# Designing a minibinder against an Arthrobacter MarR regulator

The target was a DNA-binding MarR family transcriptional regulator from Arthrobacter.

Target sequence: MERPIGFWLALVDRLITDQFNAAMEEHGVTRRQWQLLNVLAETPATTTQLAEAFPDAVIEPSTGGAVAGESPPEETTGEDIAELTESRWISLDDGSYSLTDLGRSSVLKLTEIVERNRDLIAEGISPAEYEATLDVLRRMASNLGWDDTEQ

Starting binder: SPERRAREGFARARRLLREQGRLTPAQFARVARDARANPELAIRIFSESLAAARDPRLAAEYYRRAMRLQLDLGNDRMMDTLRRIYRDWLASQ

Co-folded model of the target and the binder:
């Protein structure tokens, strides 16, 4: 059986995501910490709001996976928040956390570092092939009802 | 002065290693920050803390704090150096 396009799209998307998260970890930021930083880049949030945003990611650190359902999300989120606060990337104000100016600057630097490391995706693929692939994907999205102007 | 703070931070790190066997993540963060103006001492604090840790989880805590500090400082060369030290340490485990 030939593998359909949906198989390839899901695989490539997962590999791109995994590469991005690995690059974050290589620069001293865990996947969960990166996710927390991105939420705070949009709006300030309480510890409870952050824990609710990442229920599955909260479970593993202190006890191993075997007891995952018992750990309260706030304790694991609290450890990540304490670490990011220690680094001065986030701060507490009136019960809510938000990115500091240092945190925003650092998130931008990390994003640039990861973007520079993306060249592996295009290795052995000409610019023309890459452009054609993007065009085909955009047309498929349009056929399925996506409208770029609704951003 | 920044240089005296670095030497005092390094001395504190060495004393804590003798007394406790290893640094807590918070102790490491403090001495790493104190040593930030002196790259040689910052590298030694990181290397000696890793060598004493013998625990990949604790080593990862040191690595995150060291890397974030250098990211804040914009010191790409130091980030490259610390990354190589950490990878070598992991490979030796």
């Amino acid at each position: 059986m030939e593998r359909p396009i949906g198989f390839w799209l899901a695989l490539v998307d997962r590999l791109i995501t995994d590469q991005f998260n690995a690059a974050m970890e290589e620069h001293g930021v865990t996947r969960r910490q990166w996710q927390l930083l991105n939420v705070l880049a949009e709006t300030p949030a309480t510890t409870t709001q952050l824990a609710e945003a990442f229920p599955d990611a909260v479970i593993e650190p202190s006890t191993g996976g075997a007891v995952a359902g018992e750990s309260p999300p706030e304790e694991t989120t609290g450890e990540d928040i304490a670490e990011l606060t220690e680094s001065r990337w986030i701060s507490l104000d009136d019960g809510s956390y938000s990115l500091t100016d240092l945190g925003r600057s650092s998130v931008l630097k990390l994003t640039e570092i990861v973007e520079r490391n993306r060249d592996l995706i295009a290795e052995g693929i000409s610019p023309a092939e890459y452009e054609a692939t993007l065009d085909v994907l955009r047309r498929m999205a349009s056929n399925l009802g996506w409208d770029d102007t609704e951003q | 002065s920044p240089e005296r703070r670095a030497r005092e931070g390094f001395a504190r790190a060495r004393r804590l290693l003798r007394e406790q066997g290893r640094l807590t993540p918070a102790q490491f963060a403090r001495v790493a920050r104190d040593a930030r103006a002196n790259p040689e001492l910052a590298i030694r604090i990181f290397s000696e803390s890793l060598a004493a840790a013998r625990d990949p989880r604790l080593a990862a805590e040191y690595y995150r704090r060291a890397m974030r500090l250098q990211l804040d400082l914009g010191n790409d060369r130091m980030m490259d150096t610390l990354r190589r030290i950490y990878r070598d340490w992991l490979a030796s485990q």

None of these binders was made or assayed, so all structures and binding effects are computed predictions.

## 1. Met67→His

Met67, on binder helix 4, rested against the target's His27. Replacing it with histidine was predicted to destabilize the complex severely, and the starting design remained the current lead. The variant had no reliable pose, but a rigid, polar ring probably suited this spot less than a flexible, nonpolar chain.

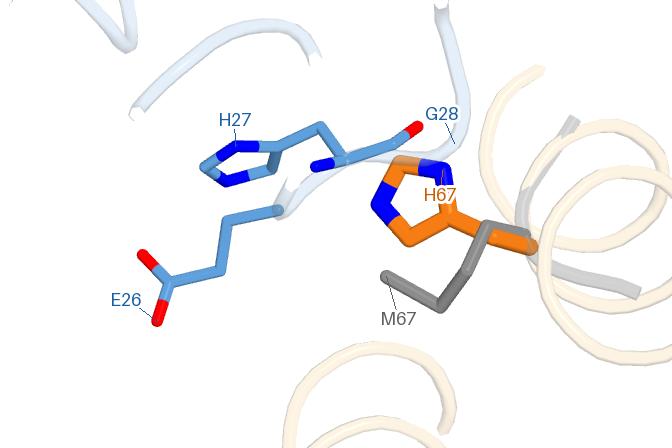
Met67→His overlaid on the earlier pose, with the old side chain gray, the new one orange, and target Glu26, His27 and Gly28 blue. These views use one predicted model apiece and draw its polar contacts as dashes; only those that persist from model to model count as bonds in the text.

## 2. Leu71→Asn and Asp72→Glu

On helix 4, Leu71 nestled against target Trp89, Lys109 and Leu110, while Asp72 hydrogen-bonded to target Trp89 and Ser106. Changing both was computed to be highly unfavorable, and the pair was dropped. No dependable binding mode emerged. Asparagine may have spoiled the hydrophobic contact, or the longer glutamate may have misaligned the hydrogen bonds.

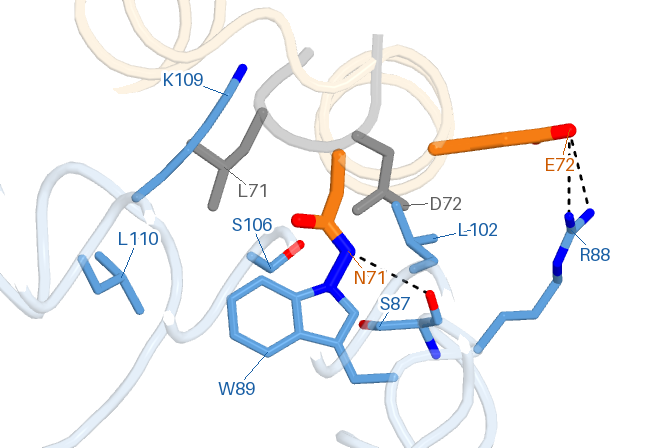
Leu71→Asn and Asp72→Glu beside target Trp89, Ser106, Lys109 and Leu110.

## 3. Glu61→Gln

Glu61, on binder helix 4, placed its negative charge near the target's Glu83. Glutamine was predicted to boost binding, and this variant became the current lead. Gln61 made no persistent contact, although binder Arg33 now leaned on target Arg88. The likely benefit was relief of repulsion, since glutamine keeps glutamate's shape without its charge.

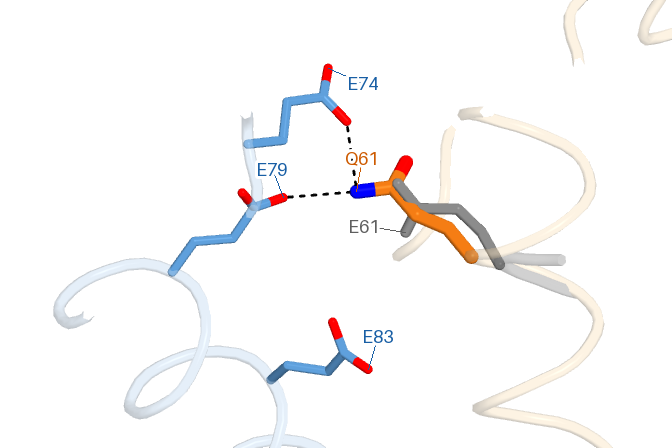
Glu61→Gln with target Glu74, Glu79 and Glu83.

## 4. Ala29→Lys

Ala29, on binder helix 2, touched target Glu86. Lysine was predicted to be harmless but no better, and was not kept. It formed a salt bridge with Glu86 and hydrogen-bonded to its backbone. Binder Arg33, Arg65 and Met79 lost packing contacts, however, which may have cancelled the gain.

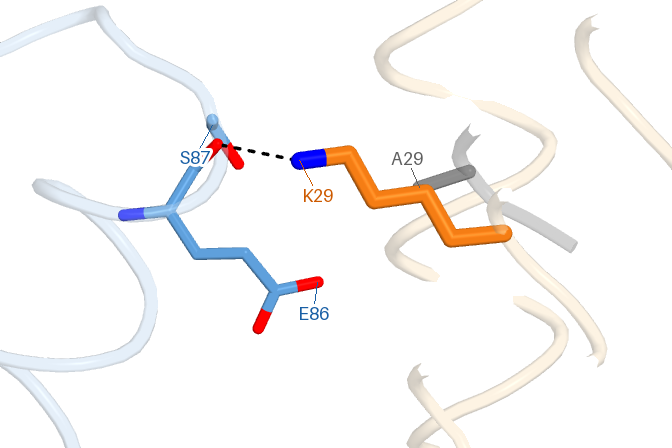
Ala29→Lys near target Glu86 and Ser87.

## 5. Met67→Leu

In the current lead, Met67 lay against target His27 and Gly28. Leucine was predicted to stabilize the complex and was carried forward. Leu67 kept both contacts and reached target Glu26, while binder Arg68 settled against Gly28. Binder Tyr63 and Arg87 lost their polar links to Glu26. Unlike histidine, leucine preserves nonpolar character, and its branched shape may have fitted more snugly than methionine.

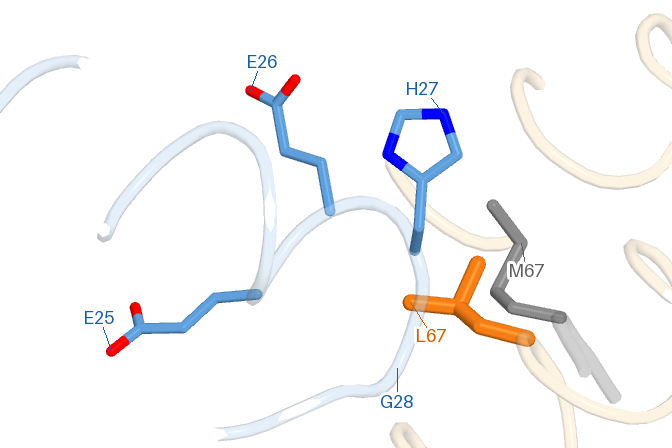
Met67→Leu beside target Glu26, His27 and Gly28.

## 6. Ala26→Ser

Ala26, on binder helix 2, only grazed target Glu86. The change to serine was computed to be neutral, so alanine stayed. The new hydroxyl hydrogen-bonded to Glu86, perhaps merely replacing bonds that both groups could make with water.

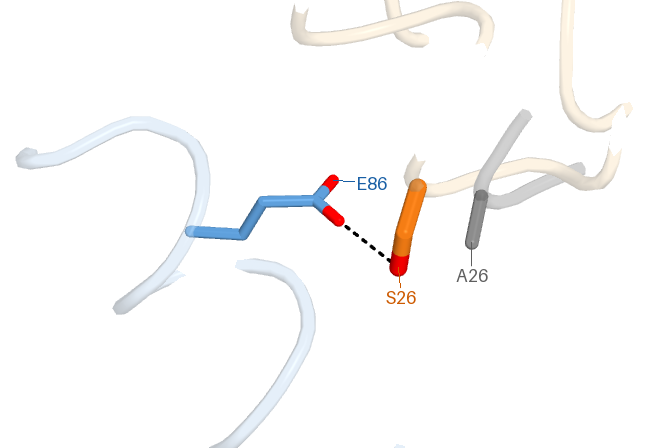
Ala26→Ser with target Glu86.

## 7. Arg33→Tyr

Arg33, also on helix 2, lay against the target's Arg88 despite their shared positive charge. Tyrosine left predicted binding about the same and was not adopted. It hardly reached Arg88, so lost packing may have offset any relief from repulsion.

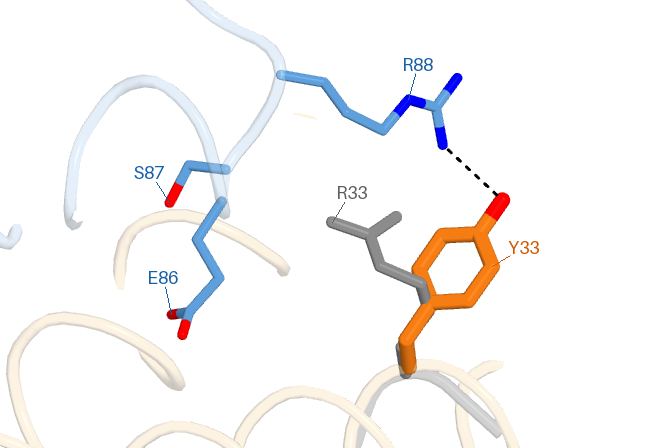
Arg33→Tyr near target Glu86, Ser87 and Arg88.

## 8. Gln61→Asn and Leu71→Asp

Binder Gln61 by now touched target Pro73, and Leu71 still sat against target Trp89, Lys109 and Leu110. Together, the changes were predicted to diminish binding sharply and were discarded. The variant could not be placed with confidence. A charge in a hydrophobic patch was a plausible cause, consistent with variant 2, although neither variant changed Leu71 alone.

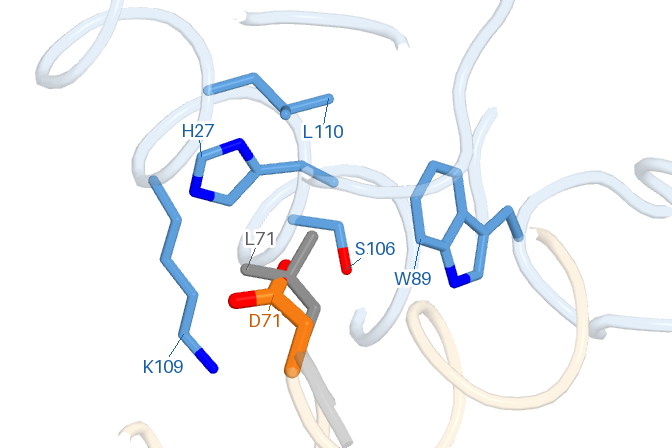
Leu71→Asp overlaid on the earlier pose, among target Trp89, Lys109 and Leu110.

## 9. Ala26→Tyr

Binder Ala26, still just brushing target Glu86, was exchanged for a large aromatic residue. The change was predicted to be harmless, without benefit, and the current lead stood. Tyr26 packed against Glu86. Taken with the serine result, this suggested a peripheral position where extra contact mattered little.

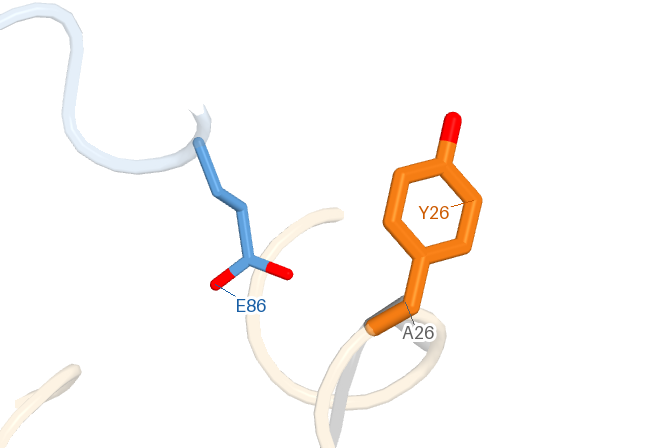
Ala26→Tyr beside target Glu86.

## 10. Arg57→Lys and Arg68→Lys

On binder helix 4, Arg57 touched target Pro73. Arg68 formed a salt bridge with target Glu83, lay against Trp89, and hydrogen-bonded to Ser87 and the Gly28 backbone. The double change was computed to be favorable and became the current lead.

Lys57 paired with target Glu79. Lys68 kept the links to Gly28, Glu83 and Trp89, now packed against Ser87, and hydrogen-bonded to target Gln33. Binder Gln61 and Arg64 gained contacts with target Glu75, and Arg33 with the Ser87 backbone, while some packing on target Glu26 and Glu86 was lost. The slimmer lysines may have fitted this acidic surface better, but neither was tried alone.

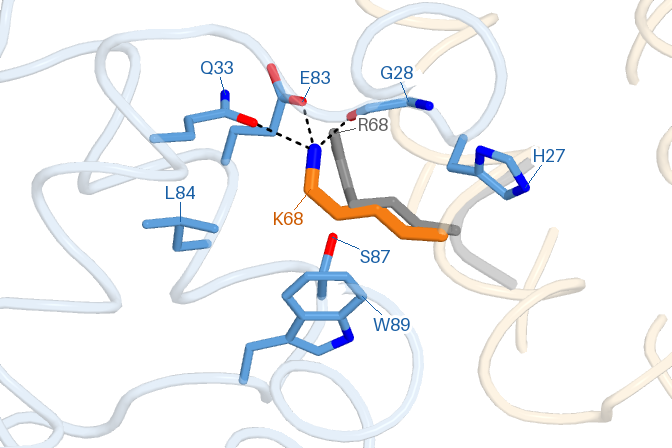
Arg68→Lys among target Gly28, Gln33, Glu83, Ser87 and Trp89.

## 11. Arg33→Gln and Arg64→Leu

Binder Arg33 contacted target Ser87 and Arg88. Arg64, on helix 4, bridged target Glu75 and Glu83 while lying across Gly28 and Thr30. This pair of changes was predicted to be very harmful and was rejected. No trustworthy pose remained. Since position 33 had tolerated tyrosine, the likelier cause was leucine's inability to form the salt bridges.

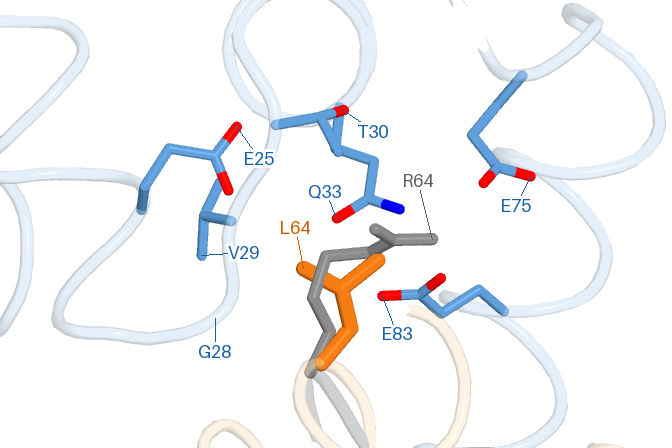
Arg64→Leu overlaid on the earlier pose, with target Gly28, Thr30, Glu75 and Glu83.

## 12. Lys68→Phe

Binder Lys68 made polar links to target Gly28, Gln33 and Glu83 and rested on Trp89. Phenylalanine was predicted to destabilize the complex greatly, so lysine stayed. The variant found no convincing position on the target. Presumably the bulky ring, lacking a charge or hydrogen-bond donor, could not satisfy this polar site.

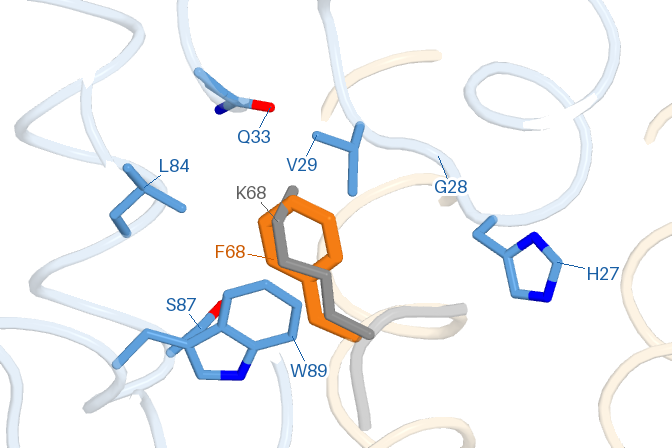
Lys68→Phe near target Gly28, Gln33, Ser87 and Trp89.

## 13. Arg33→Tyr

This change was repeated on the current lead, where Arg33 hydrogen-bonded to the target's Ser87 backbone and touched Arg88. It was computed to be neutral and was set aside. Tyr33 rested against Arg88 without the hydrogen bond, suggesting that the bond was dispensable.

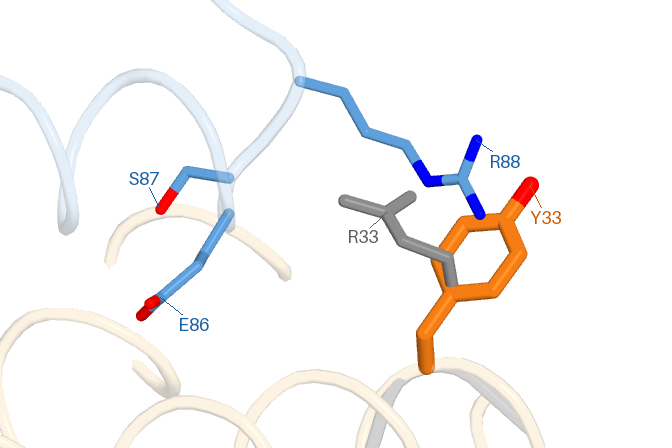
Arg33→Tyr with target Glu86, Ser87 and Arg88.

## 14. Arg64→Lys

Binder Arg64, spanning target Glu75 and Glu83 and touching Gly28 and Thr30, was swapped for another cation. The change was predicted to diminish binding steeply, and arginine was retained. Lys64 held on to Gly28 and the Glu75 salt bridge but lost Thr30 and Glu83. Binder Arg33, Gln61 and Arg65 also lost polar contacts. Charge alone was apparently insufficient: arginine's broad guanidinium group probably allowed it to engage both glutamates at once.

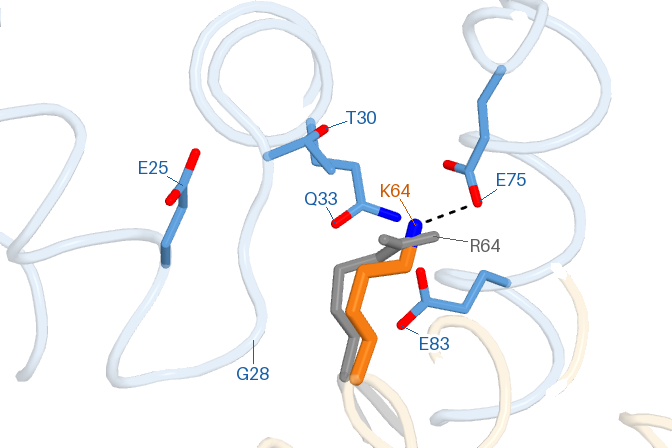
Arg64→Lys among target Gly28, Thr30, Glu75 and Glu83.

## 15. Lys57→Gln

Binder Lys57 formed a salt bridge with target Glu79. Glutamine was predicted to be harmless but offered no gain, and the current lead was kept. Gln57 only skimmed target Glu75 and Glu79, and binder Gln61 lost its hydrogen bond to Glu75. Both lost interactions therefore seemed minor, hinting that variant 10 owed more to Lys68.

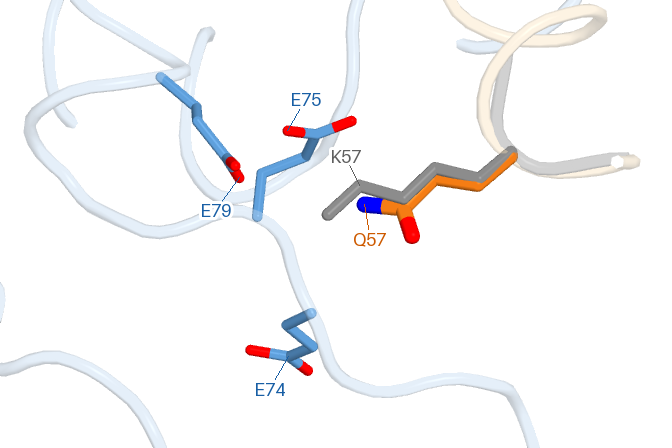
Lys57→Gln near target Glu74, Glu75 and Glu79.

## The final design and what the target favored

The best design combined Arg57→Lys, Glu61→Gln, Met67→Leu and Arg68→Lys, and was computed to be far more favorable than the start.

Final binder: SPERRAREGFARARRLLREQGRLTPAQFARVARDARANPELAIRIFSESLAAARDPKLAAQYYRRALKLQLDLGNDRMMDTLRRIYRDWLASQ

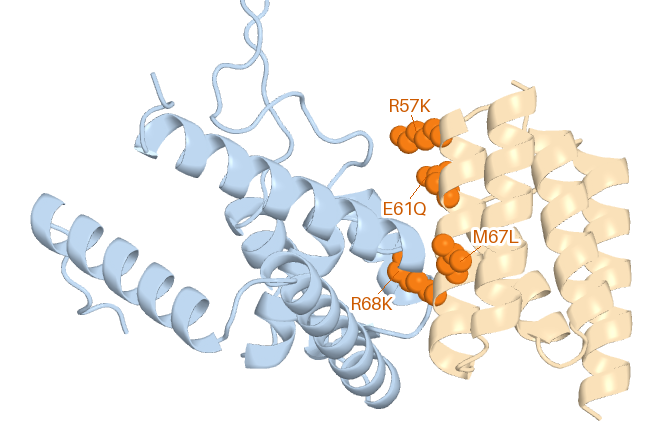
The final complex, with the target pale blue, the binder pale orange and the changed side chains as orange spheres.

The predictions favored an interface carried by binder helix 4. Position 64 called for arginine between target Glu75 and Glu83, and position 68 for a cationic hydrogen-bond donor, lysine in the best design. Leucine was preferred at 67, against target His27 and Gly28, and neutral glutamine at 61, near the target's glutamates. Binder Leu71 and Asp72 appeared worth preserving beside target Trp89, though that evidence came only from paired changes.

The predictions argued against an acid at binder position 61, histidine at 67, phenylalanine at 68, even the conservative lysine at 64, and probably polar residues at 71. Positions 26, 29, 33 and 57 tolerated the single changes tried, but none of those improved predicted binding.